Researcher: Which surface does this nanobody cover on its target, a nucleotidyltransferase domain-containing protein from a Solirubrobacterales bacterium?

The target sequence is: MPPEEKYAALHELAERGREIERRRGPDPYPSPTGPPPNLTELRRRRDEIAQVAARHRVGTVWIFGSVARGDARPDTDLDVLVDLGERGTLFDQAALQGSLEDLLGCPVPVISTGGLRQARAETRERIEREAVRL

The starting nanobody is: QVQLVESGGGLVQPGGSLRLSCAASRSISRHYVMGWYRQAPGKERESVASHNRGDTTLYADSVKGRFTISRDNAKNTVYLQMNSLKPEDTAVYYCTTFNSRTEEYSWGQGTQVTVSS

Backbone model:
Amino acid sequence: MPPEEKYAALHELAERGREIERRRGPDPYPSPTGPPPNLTELRRRRDEIAQVAARHRVGTVWIFGSVARGDARPDTDLDVLVDLGERGTLFDQAALQGSLEDLLGCPVPVISTGGLRQARAETRERIEREAVRL
Amino acid sequence: QVQLVESGGGLVQPGGSLRLSCAASRSISRHYVMGWYRQAPGKERESVASHNRGDTTLYADSVKGRFTISRDNAKNTVYLQMNSLKPEDTAVYYCTTFNSRTEEYSWGQGTQVTVSS
Repeated sequence: MPPEEKYAALHELAERGREIERRRGPDPYPSPTGPPPNLTELRRRRDEIAQVAARHRVGTVWIFGSVARGDARPDTDLDVLVDLGERGTLFDQAALQGSLEDLLGCPVPVISTGGLRQARAETRERIEREAVRL
Repeated sequence: QVQLVESGGGLVQPGGSLRLSCAASRSISRHYVMGWYRQAPGKERESVASHNRGDTTLYADSVKGRFTISRDNAKNTVYLQMNSLKPEDTAVYYCTTFNSRTEEYSWGQGTQVTVSS
């Protein structure tokens, strides 16, 4: 296959992927939109959060981002870092996000320590500096 | 129990592409994570990509940048677009759901993907 045809084929596949995303129907179970708890509230609920994490094979939970810095706005996410260990899976991580969102009533993006190791050095160092263990 | 039907596997040359589809027998709820596992001969099953009920997509390191998972909640379907395929991607690919409320997995029968020259 000539290189021009190969690049055109890759372009077409990328366009089809973007089209599929655009045609994706509304999520019947949207993420909650409430404000994130502050650190004091999160610490008060520490045992509850730990129980949810344990159901998904997660032992350690850290908070980072604006909530950890103490400058969160009502419309910001609660950023969570977890250690999946050797047995935790991509399914555990995705499910934990949903469970924490149900528990806390706000968007809770979850990243793993494995994923953090793959991040750009400046991003990794910033998150490691900010992270607060629950 | 959710029933899962995969399609789209096959034989492809290195550098090629395949698109896997998986239809679920009933509505995908907020409690379901959908995605893909794979198992190569003599190896343990590994998670490849997952998608929760919202916008969260996760990938194994070995496939990042090459594979894209997408989910159509209205059609109860998840897709795996696999680009730049390598011989080490050869495996049986299983559509998988995880119900986060009950902690139960459901598995499709699997579809073979073979990448060889």

Modeller: It covers a helical stretch from L90 to D102, hydrophobic at one end and acidic at the other, and a loop around Y29. Binder V33, Y37, S47, S50, T96 and Y105 surround target F91, while binder R30 and R53 pair with the acidic end. Numbering runs sequentially along each chain and follows no antibody scheme. All structures and effects here come from computation, with none measured by experiment.

Researcher: What does S29G/G54I do?

Modeller: It is predicted to weaken binding, so the starting design stays. Binder S29 in CDR1 originally rests against target Y29, and G54 in CDR2 grazes target D27. The variant cannot be placed reliably. A looser CDR1 or crowding by isoleucine could be responsible, but the two are not separated.

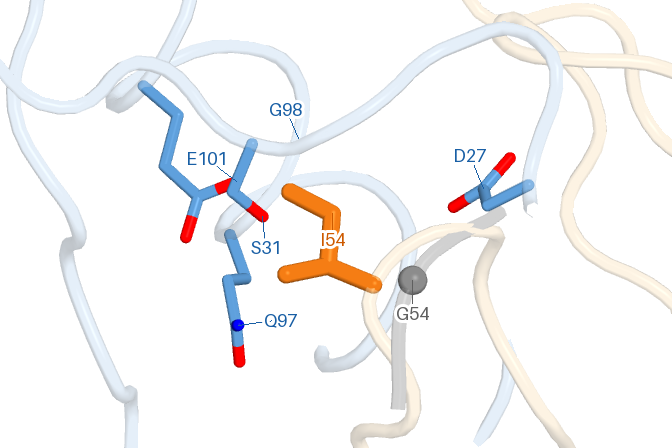
G54I is shown with the old side chain in gray, the new one in orange, and target residues including D27, S31 and E101 in blue. In every panel, a dashed line is a polar contact in that particular model; the description keeps to bonds found in a majority of the models.

Researcher: And G54Y/S100R?

Modeller: The modelled interface improves, and this becomes the current lead. Y54 reaches target S31, P32 and E101. In CDR3, S100 only skimmed the target, whereas R100 lies along A95 and G98, hydrogen-bonds to S99 and forms a salt bridge with D102. A long, positive side chain plausibly suits that acidic end, though neither mutation can take sole credit. The binder also shifts, bringing its V5 against target L10 and breaking its R53 bridge to E101.

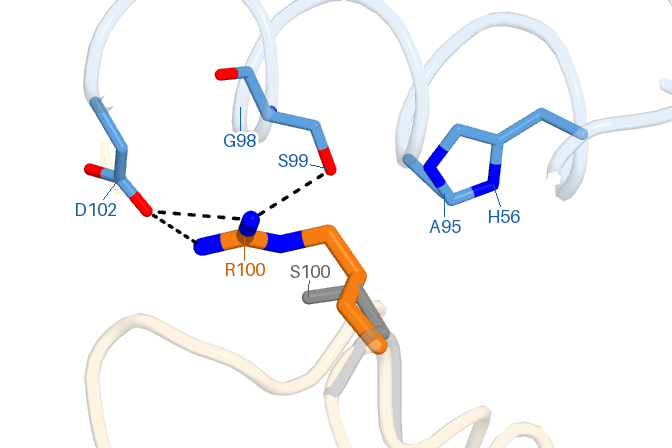
S100R is shown beside target A95, G98, S99 and D102.

Researcher: How does S50M/L58F fare?

Modeller: Predicted binding is much weaker, and the current lead stands. In its CDR2, S50 hydrogen-bonds to the backbone of target L90 and nestles against L90 and F91, while L58 covers target L90, Q93 and A94. No dependable arrangement emerges for the variant. Methionine removes the hydroxyl and adds bulk, a possible cause, but position 58 changes too.

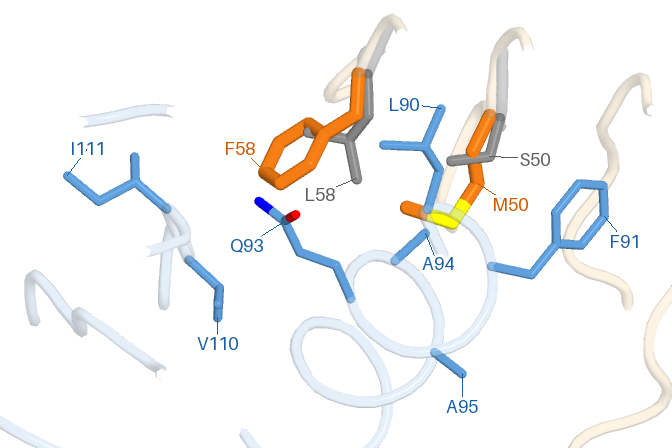
S50M and L58F appear with target L90, F91, Q93 and A94.

Researcher: What about S27D in CDR1?

Modeller: It is inferior by the score and is dropped. Serine lightly brushes target R24, but aspartate makes no lasting contact despite its complementary charge. Elsewhere, binder H31 gains contact with target Y29, and binder V5 loses target L10. These changes do not clearly explain the result.

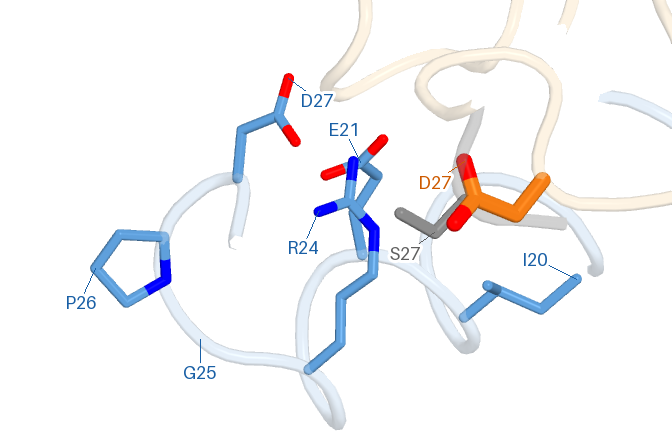
S27D is drawn with target E21, R24 and D27.

Researcher: What happens with S50D?

Modeller: The modelled interface deteriorates sharply, so serine stays. Its hydrogen bond to the target L90 backbone gives way to a complex too uncertain to read. Burying a charge beside target L90 and F91 is probably costly, and even aspartate may be too large there.

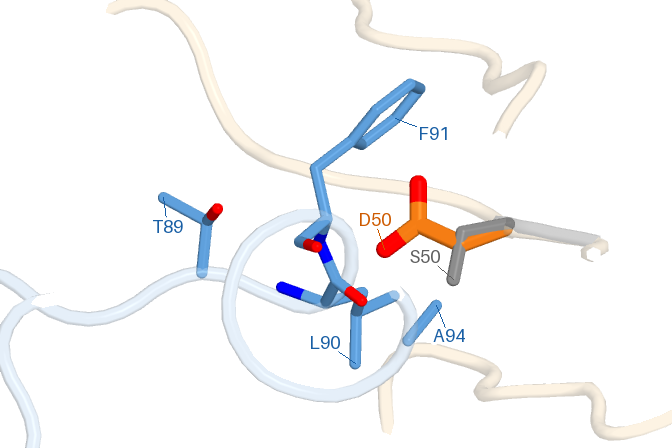
S50D is shown near target T89, L90, F91 and A94.

Researcher: And F98L in CDR3?

Modeller: This variant is predicted to bind more tightly and becomes the current lead. Phenylalanine leaned on target A95, whereas leucine meets target F91. The smaller, branched side chain may fit better around that aromatic ring. The gain comes despite the loss of the salt bridge from binder E103 to target R55.

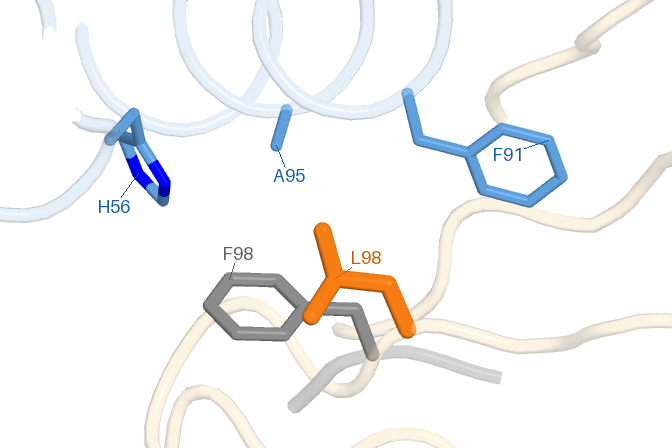
F98L appears alongside target H56, F91 and A95.

Researcher: What comes of S50K/T56G/L98I?

Modeller: It is far inferior by the score and is set aside, with no trustworthy placement. The mutations remove the S50 hydroxyl that bonds to target L90, delete the CDR2 threonine side chain that bonds to target Q97, and move the branch point of the residue against target F91. Lysine at 50 is a suspect given S50D, but all three could contribute.

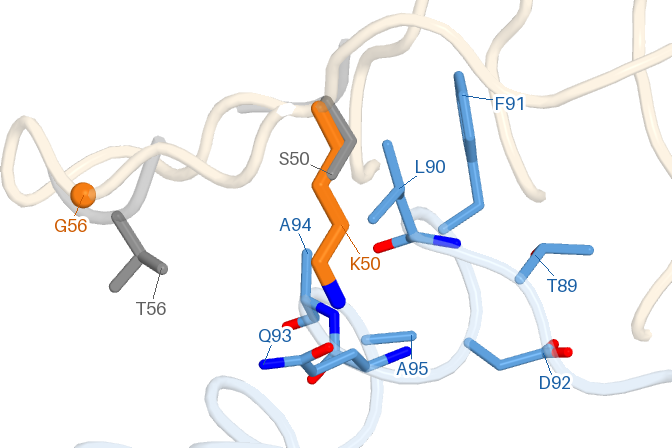
S50K and T56G are shown with the target stretch from T89 to A95.

Researcher: How about V33M/G35D/T96G?

Modeller: This is predicted to weaken binding greatly, and none of it is kept. In the current lead, CDR1 V33 touches target F91, A94 and A95, G35 just reaches F91, and CDR3 T96 sits against the same ring. The variant's position is unresolved. Added bulk, a new charge and a lost side chain together probably spoil the pocket for F91.

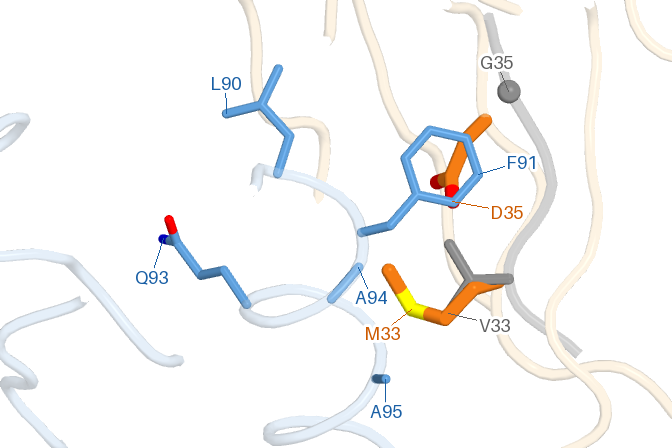
V33M and G35D are drawn near target L90, F91, A94 and A95.

Researcher: What does N52L do in CDR2?

Modeller: Predicted binding is much stronger, making this the current lead. Asparagine touched target A94 and hydrogen-bonded to its backbone. Leucine instead lies over target Q97 and G98. Glycine leaves the helix surface exposed, and a nonpolar side chain may cover it without the cost of stripping water from an amide. The binder shifts as well: its R53 gains target P30 and S31, with a hydrogen bond to S31, while its Y54 leaves S31, P32 and G98.

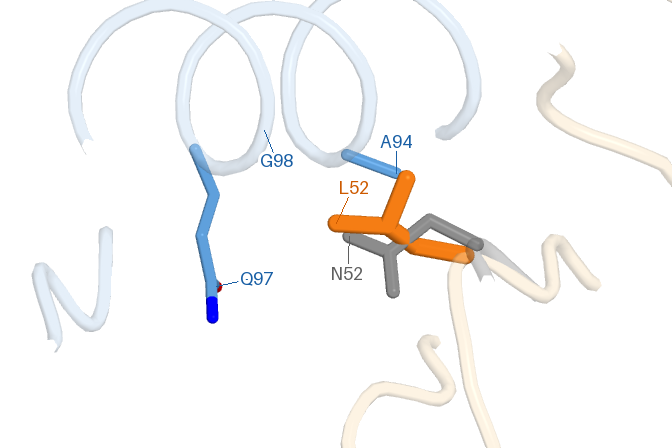
N52L is shown beside target A94, Q97 and G98.

Researcher: And S50R?

Modeller: The variant is predicted to bind far more weakly and is discarded. Serine's bond to the target L90 backbone persists in the current lead, while arginine yields no credible complex. With both charge signs faring badly, the likely need beside target L90 and F91 is a small, neutral hydrogen-bonding group.

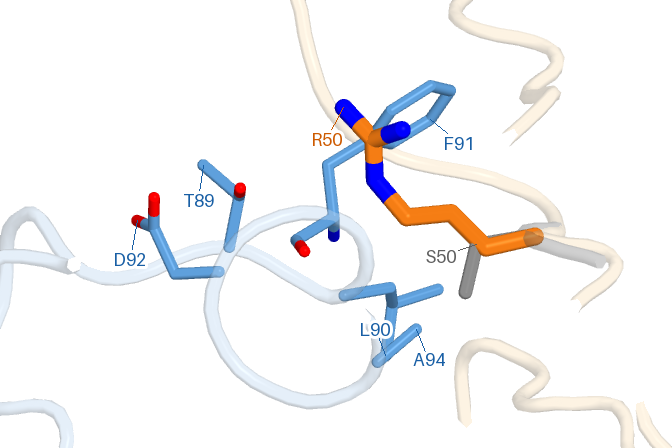
S50R appears with target T89, L90, F91 and D92.

Researcher: What is the effect of Y54D?

Modeller: Predicted binding is essentially unchanged, and tyrosine stays. By now Y54 contacts target E21 and D27, with a hydrogen bond from its backbone to D27. Aspartate puts a like charge near D27, and the binder moves. Binder D55 gains a hydrogen bond to target S31, while binder R53 loses its bond to the Y29 backbone and binder D72 its bridge to R24. The rearrangement may absorb the repulsion.

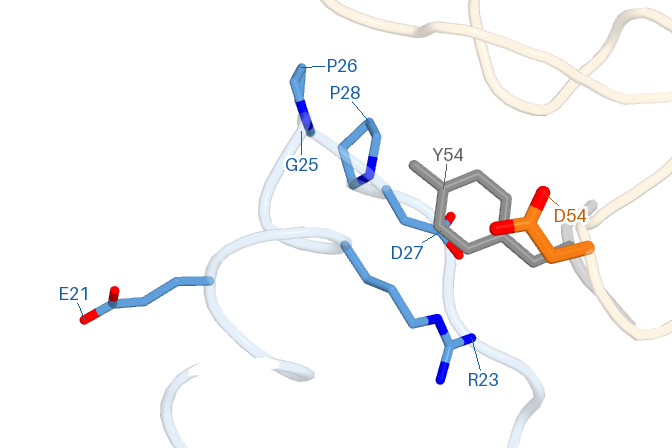
Y54D is shown with target E21, P26, D27 and P28.

Researcher: And Y105F in CDR3?

Modeller: The two are about level by the score, so Y105 remains. Either ring rests against target F91, which suggests that the hydroxyl adds little.

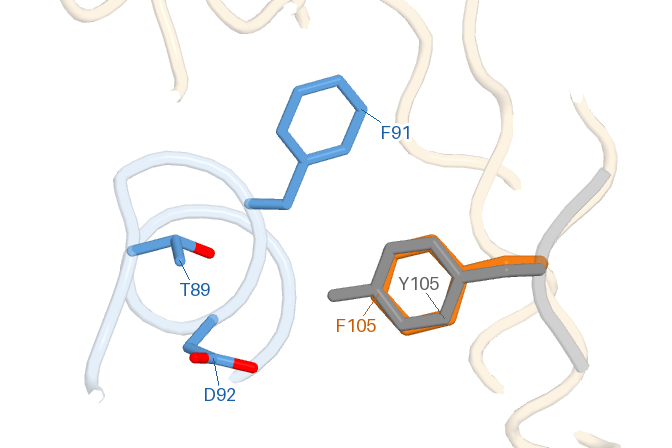
Y105F is drawn beside target T89, F91 and D92.

Researcher: How does M34R/G35Y turn out?

Modeller: The modelled interface deteriorates severely, and the current lead holds. Both CDR1 residues originally make only glancing contact with target F91, and the variant has no well-defined placement. Tyrosine may fill space that F91 needs, while arginine may disturb the nanobody core, where this methionine usually points. Their effects cannot be told apart.

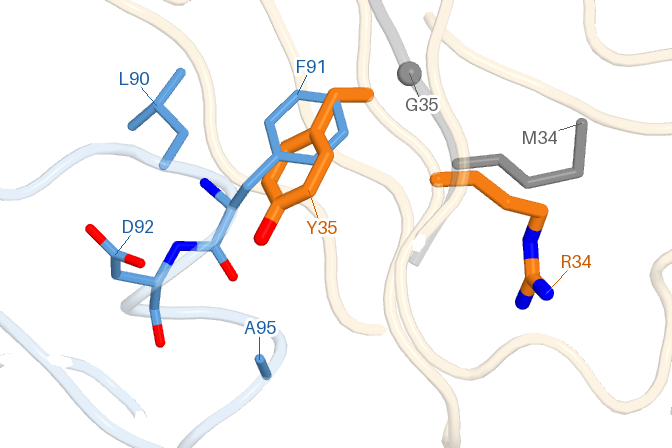
M34R and G35Y appear near target L90, F91, D92 and A95.

Researcher: What about R53V/T96Y?

Modeller: Predicted binding is far weaker, so neither is adopted. Binder R53 in CDR2 lies along target P30 and S31, hydrogen-bonds to S31 and the Y29 backbone, and pairs with E101. Binder T96 adjoins target F91. The new contacts are uncertain, but valine lacks arginine's reach and charge, and tyrosine could crowd F91. Either might account for the loss.

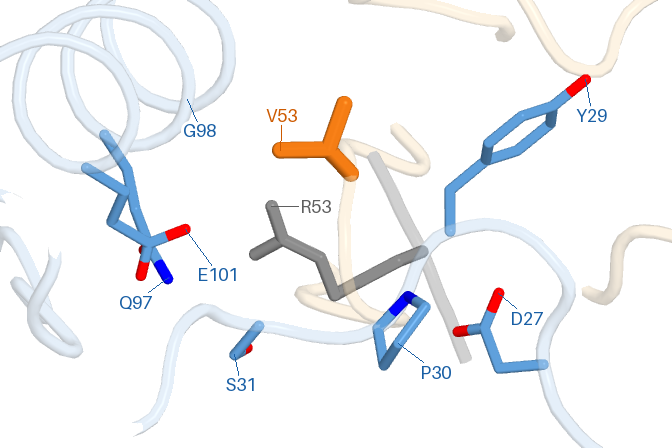
R53V is shown with target Y29, P30, S31 and E101.

Researcher: What does H31F/H51I/L58F give?

Modeller: It is superior by the score and becomes the current lead. CDR1 position 31 grazes target D102 before and after. In CDR2, I51 gives up histidine's hydrogen bond to target E21 and has no stable partner, while F58 covers target L90, Q93 and A94 as leucine did, perhaps more fully. Binder R53, Y54 and N73 gain contacts with target D27, R24 and Y29 respectively, while the R53 bond to Y29 and the binder D72 bridge to R24 disappear.

This variant cannot assign the gain to one mutation. It does show that F58 can be accommodated, which points toward S50M as the trouble in S50M/L58F.

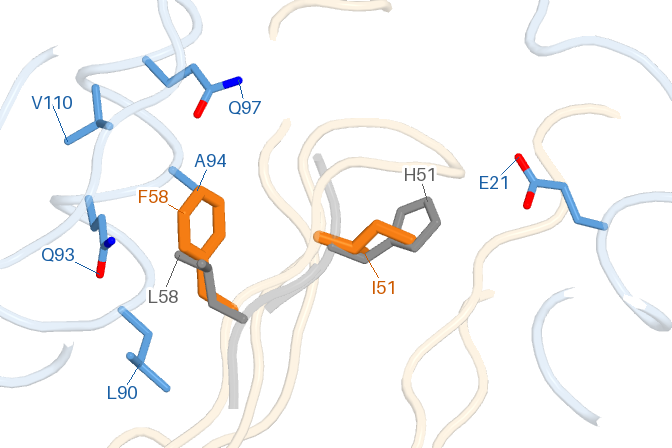
H51I and L58F are drawn with target E21, L90, Q93 and A94.

Researcher: And F31S?

Modeller: The modelled interface is about as good as before, and F31 is retained. Serine loses the faint contact with target D102, and binder R53 slips off target D27. Neither contact seems to matter much.

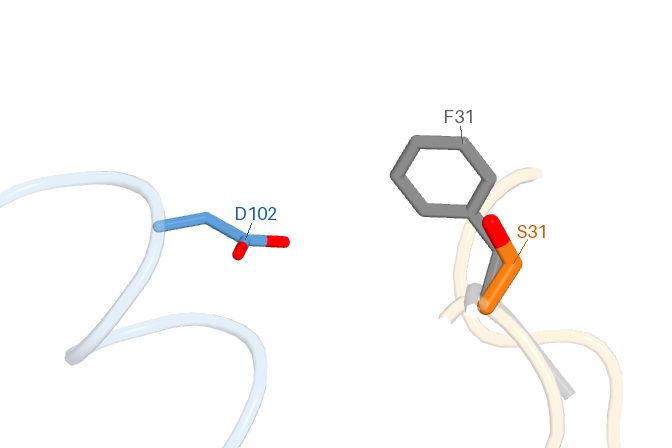
F31S is shown with target D102.

Researcher: What happens with L52Q?

Modeller: It is predicted to weaken binding, so leucine stays. Glutamine touches target A94 and G98 in place of Q97 and G98. Binder I28, R53 and T56 gain interactions with target Y29, D102 and Q97 respectively, but R53 loses D27, and binder Y54 loses P26 and its backbone bond to D27. Leucine outperforms both amides, which supports a nonpolar preference here.

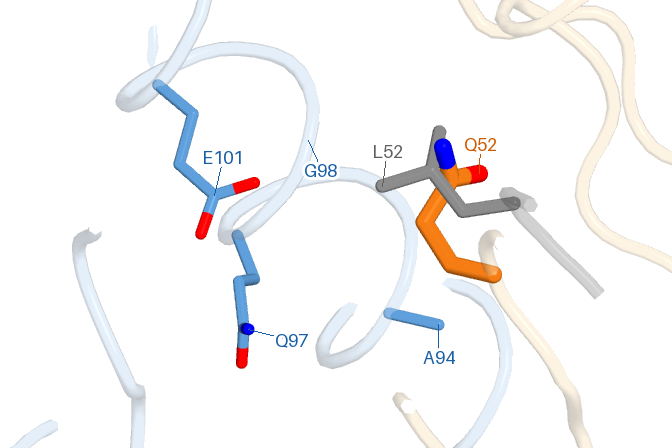
L52Q appears beside target A94, Q97, G98 and E101.

Researcher: And F31H, restoring the original residue?

Modeller: Predicted binding hardly changes, and the current lead is kept. Both rings only skim target D102, and binder R53 again loses target D27. This reversal suggests that the gain from H31F/H51I/L58F comes from H51I, L58F or both.

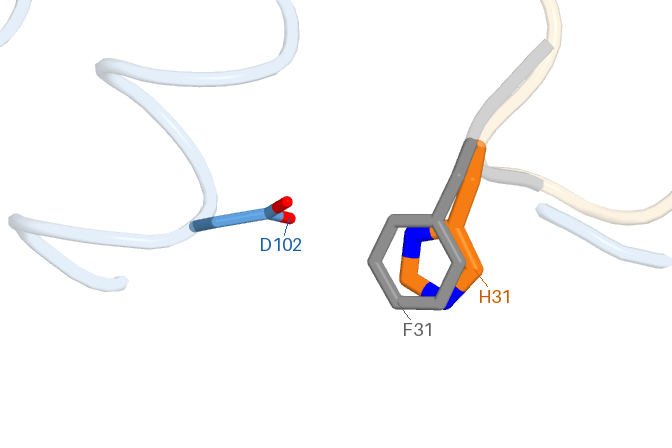
F31H is drawn with target D102.

Researcher: Which design is best overall?

Modeller: The one carrying H31F/H51I/N52L/G54Y/L58F/F98L/S100R. It is predicted to bind far more tightly than the start, and its interface is modelled with confidence.

Its sequence is: QVQLVESGGGLVQPGGSLRLSCAASRSISRFYVMGWYRQAPGKERESVASILRYDTTFYADSVKGRFTISRDNAKNTVYLQMNSLKPEDTAVYYCTTLNRRTEEYSWGQGTQVTVSS

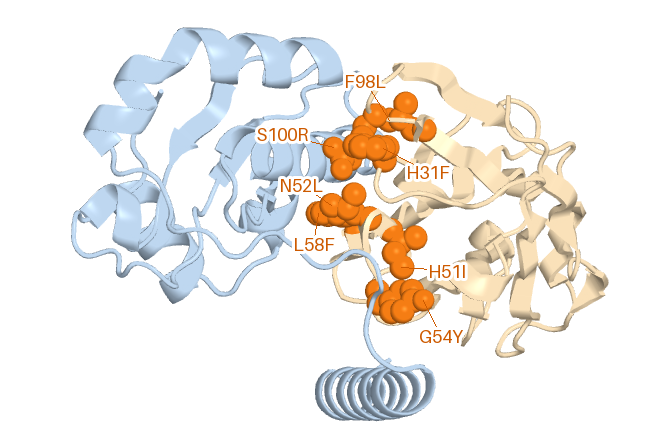
The whole final complex is shown with the target in pale blue, the binder in pale orange and the side chains that differ from the start as orange spheres.

Researcher: So what does this target want from a binder?

Modeller: The predictions favor a snug, uncharged pocket around target L90 and F91, built from binder V33, Y37, S47, S50, T96, L98 and Y105, with F58 alongside. Position 50 does best as a small serine bonded to the target backbone, leucine is preferred to phenylalanine at 98, and either tyrosine or phenylalanine serves at 105. Further along the helix, nonpolar L52 over target Q97 and G98 gives the clearest gain from a single mutation.

Around that core, the favored design pairs charges: binder R30 and R100 with target D102, R53 with E101, and binder E103 with target R55, although no variant isolates the worth of those bridges. Binder position 31 is permissive, and 54 accepts aspartate as well as tyrosine. The predictions argue against larger or charged residues at 50, amides at 52, aspartate at 27, and combinations that bring bulk or charge to binder positions 33 to 35 or 96, close to target F91.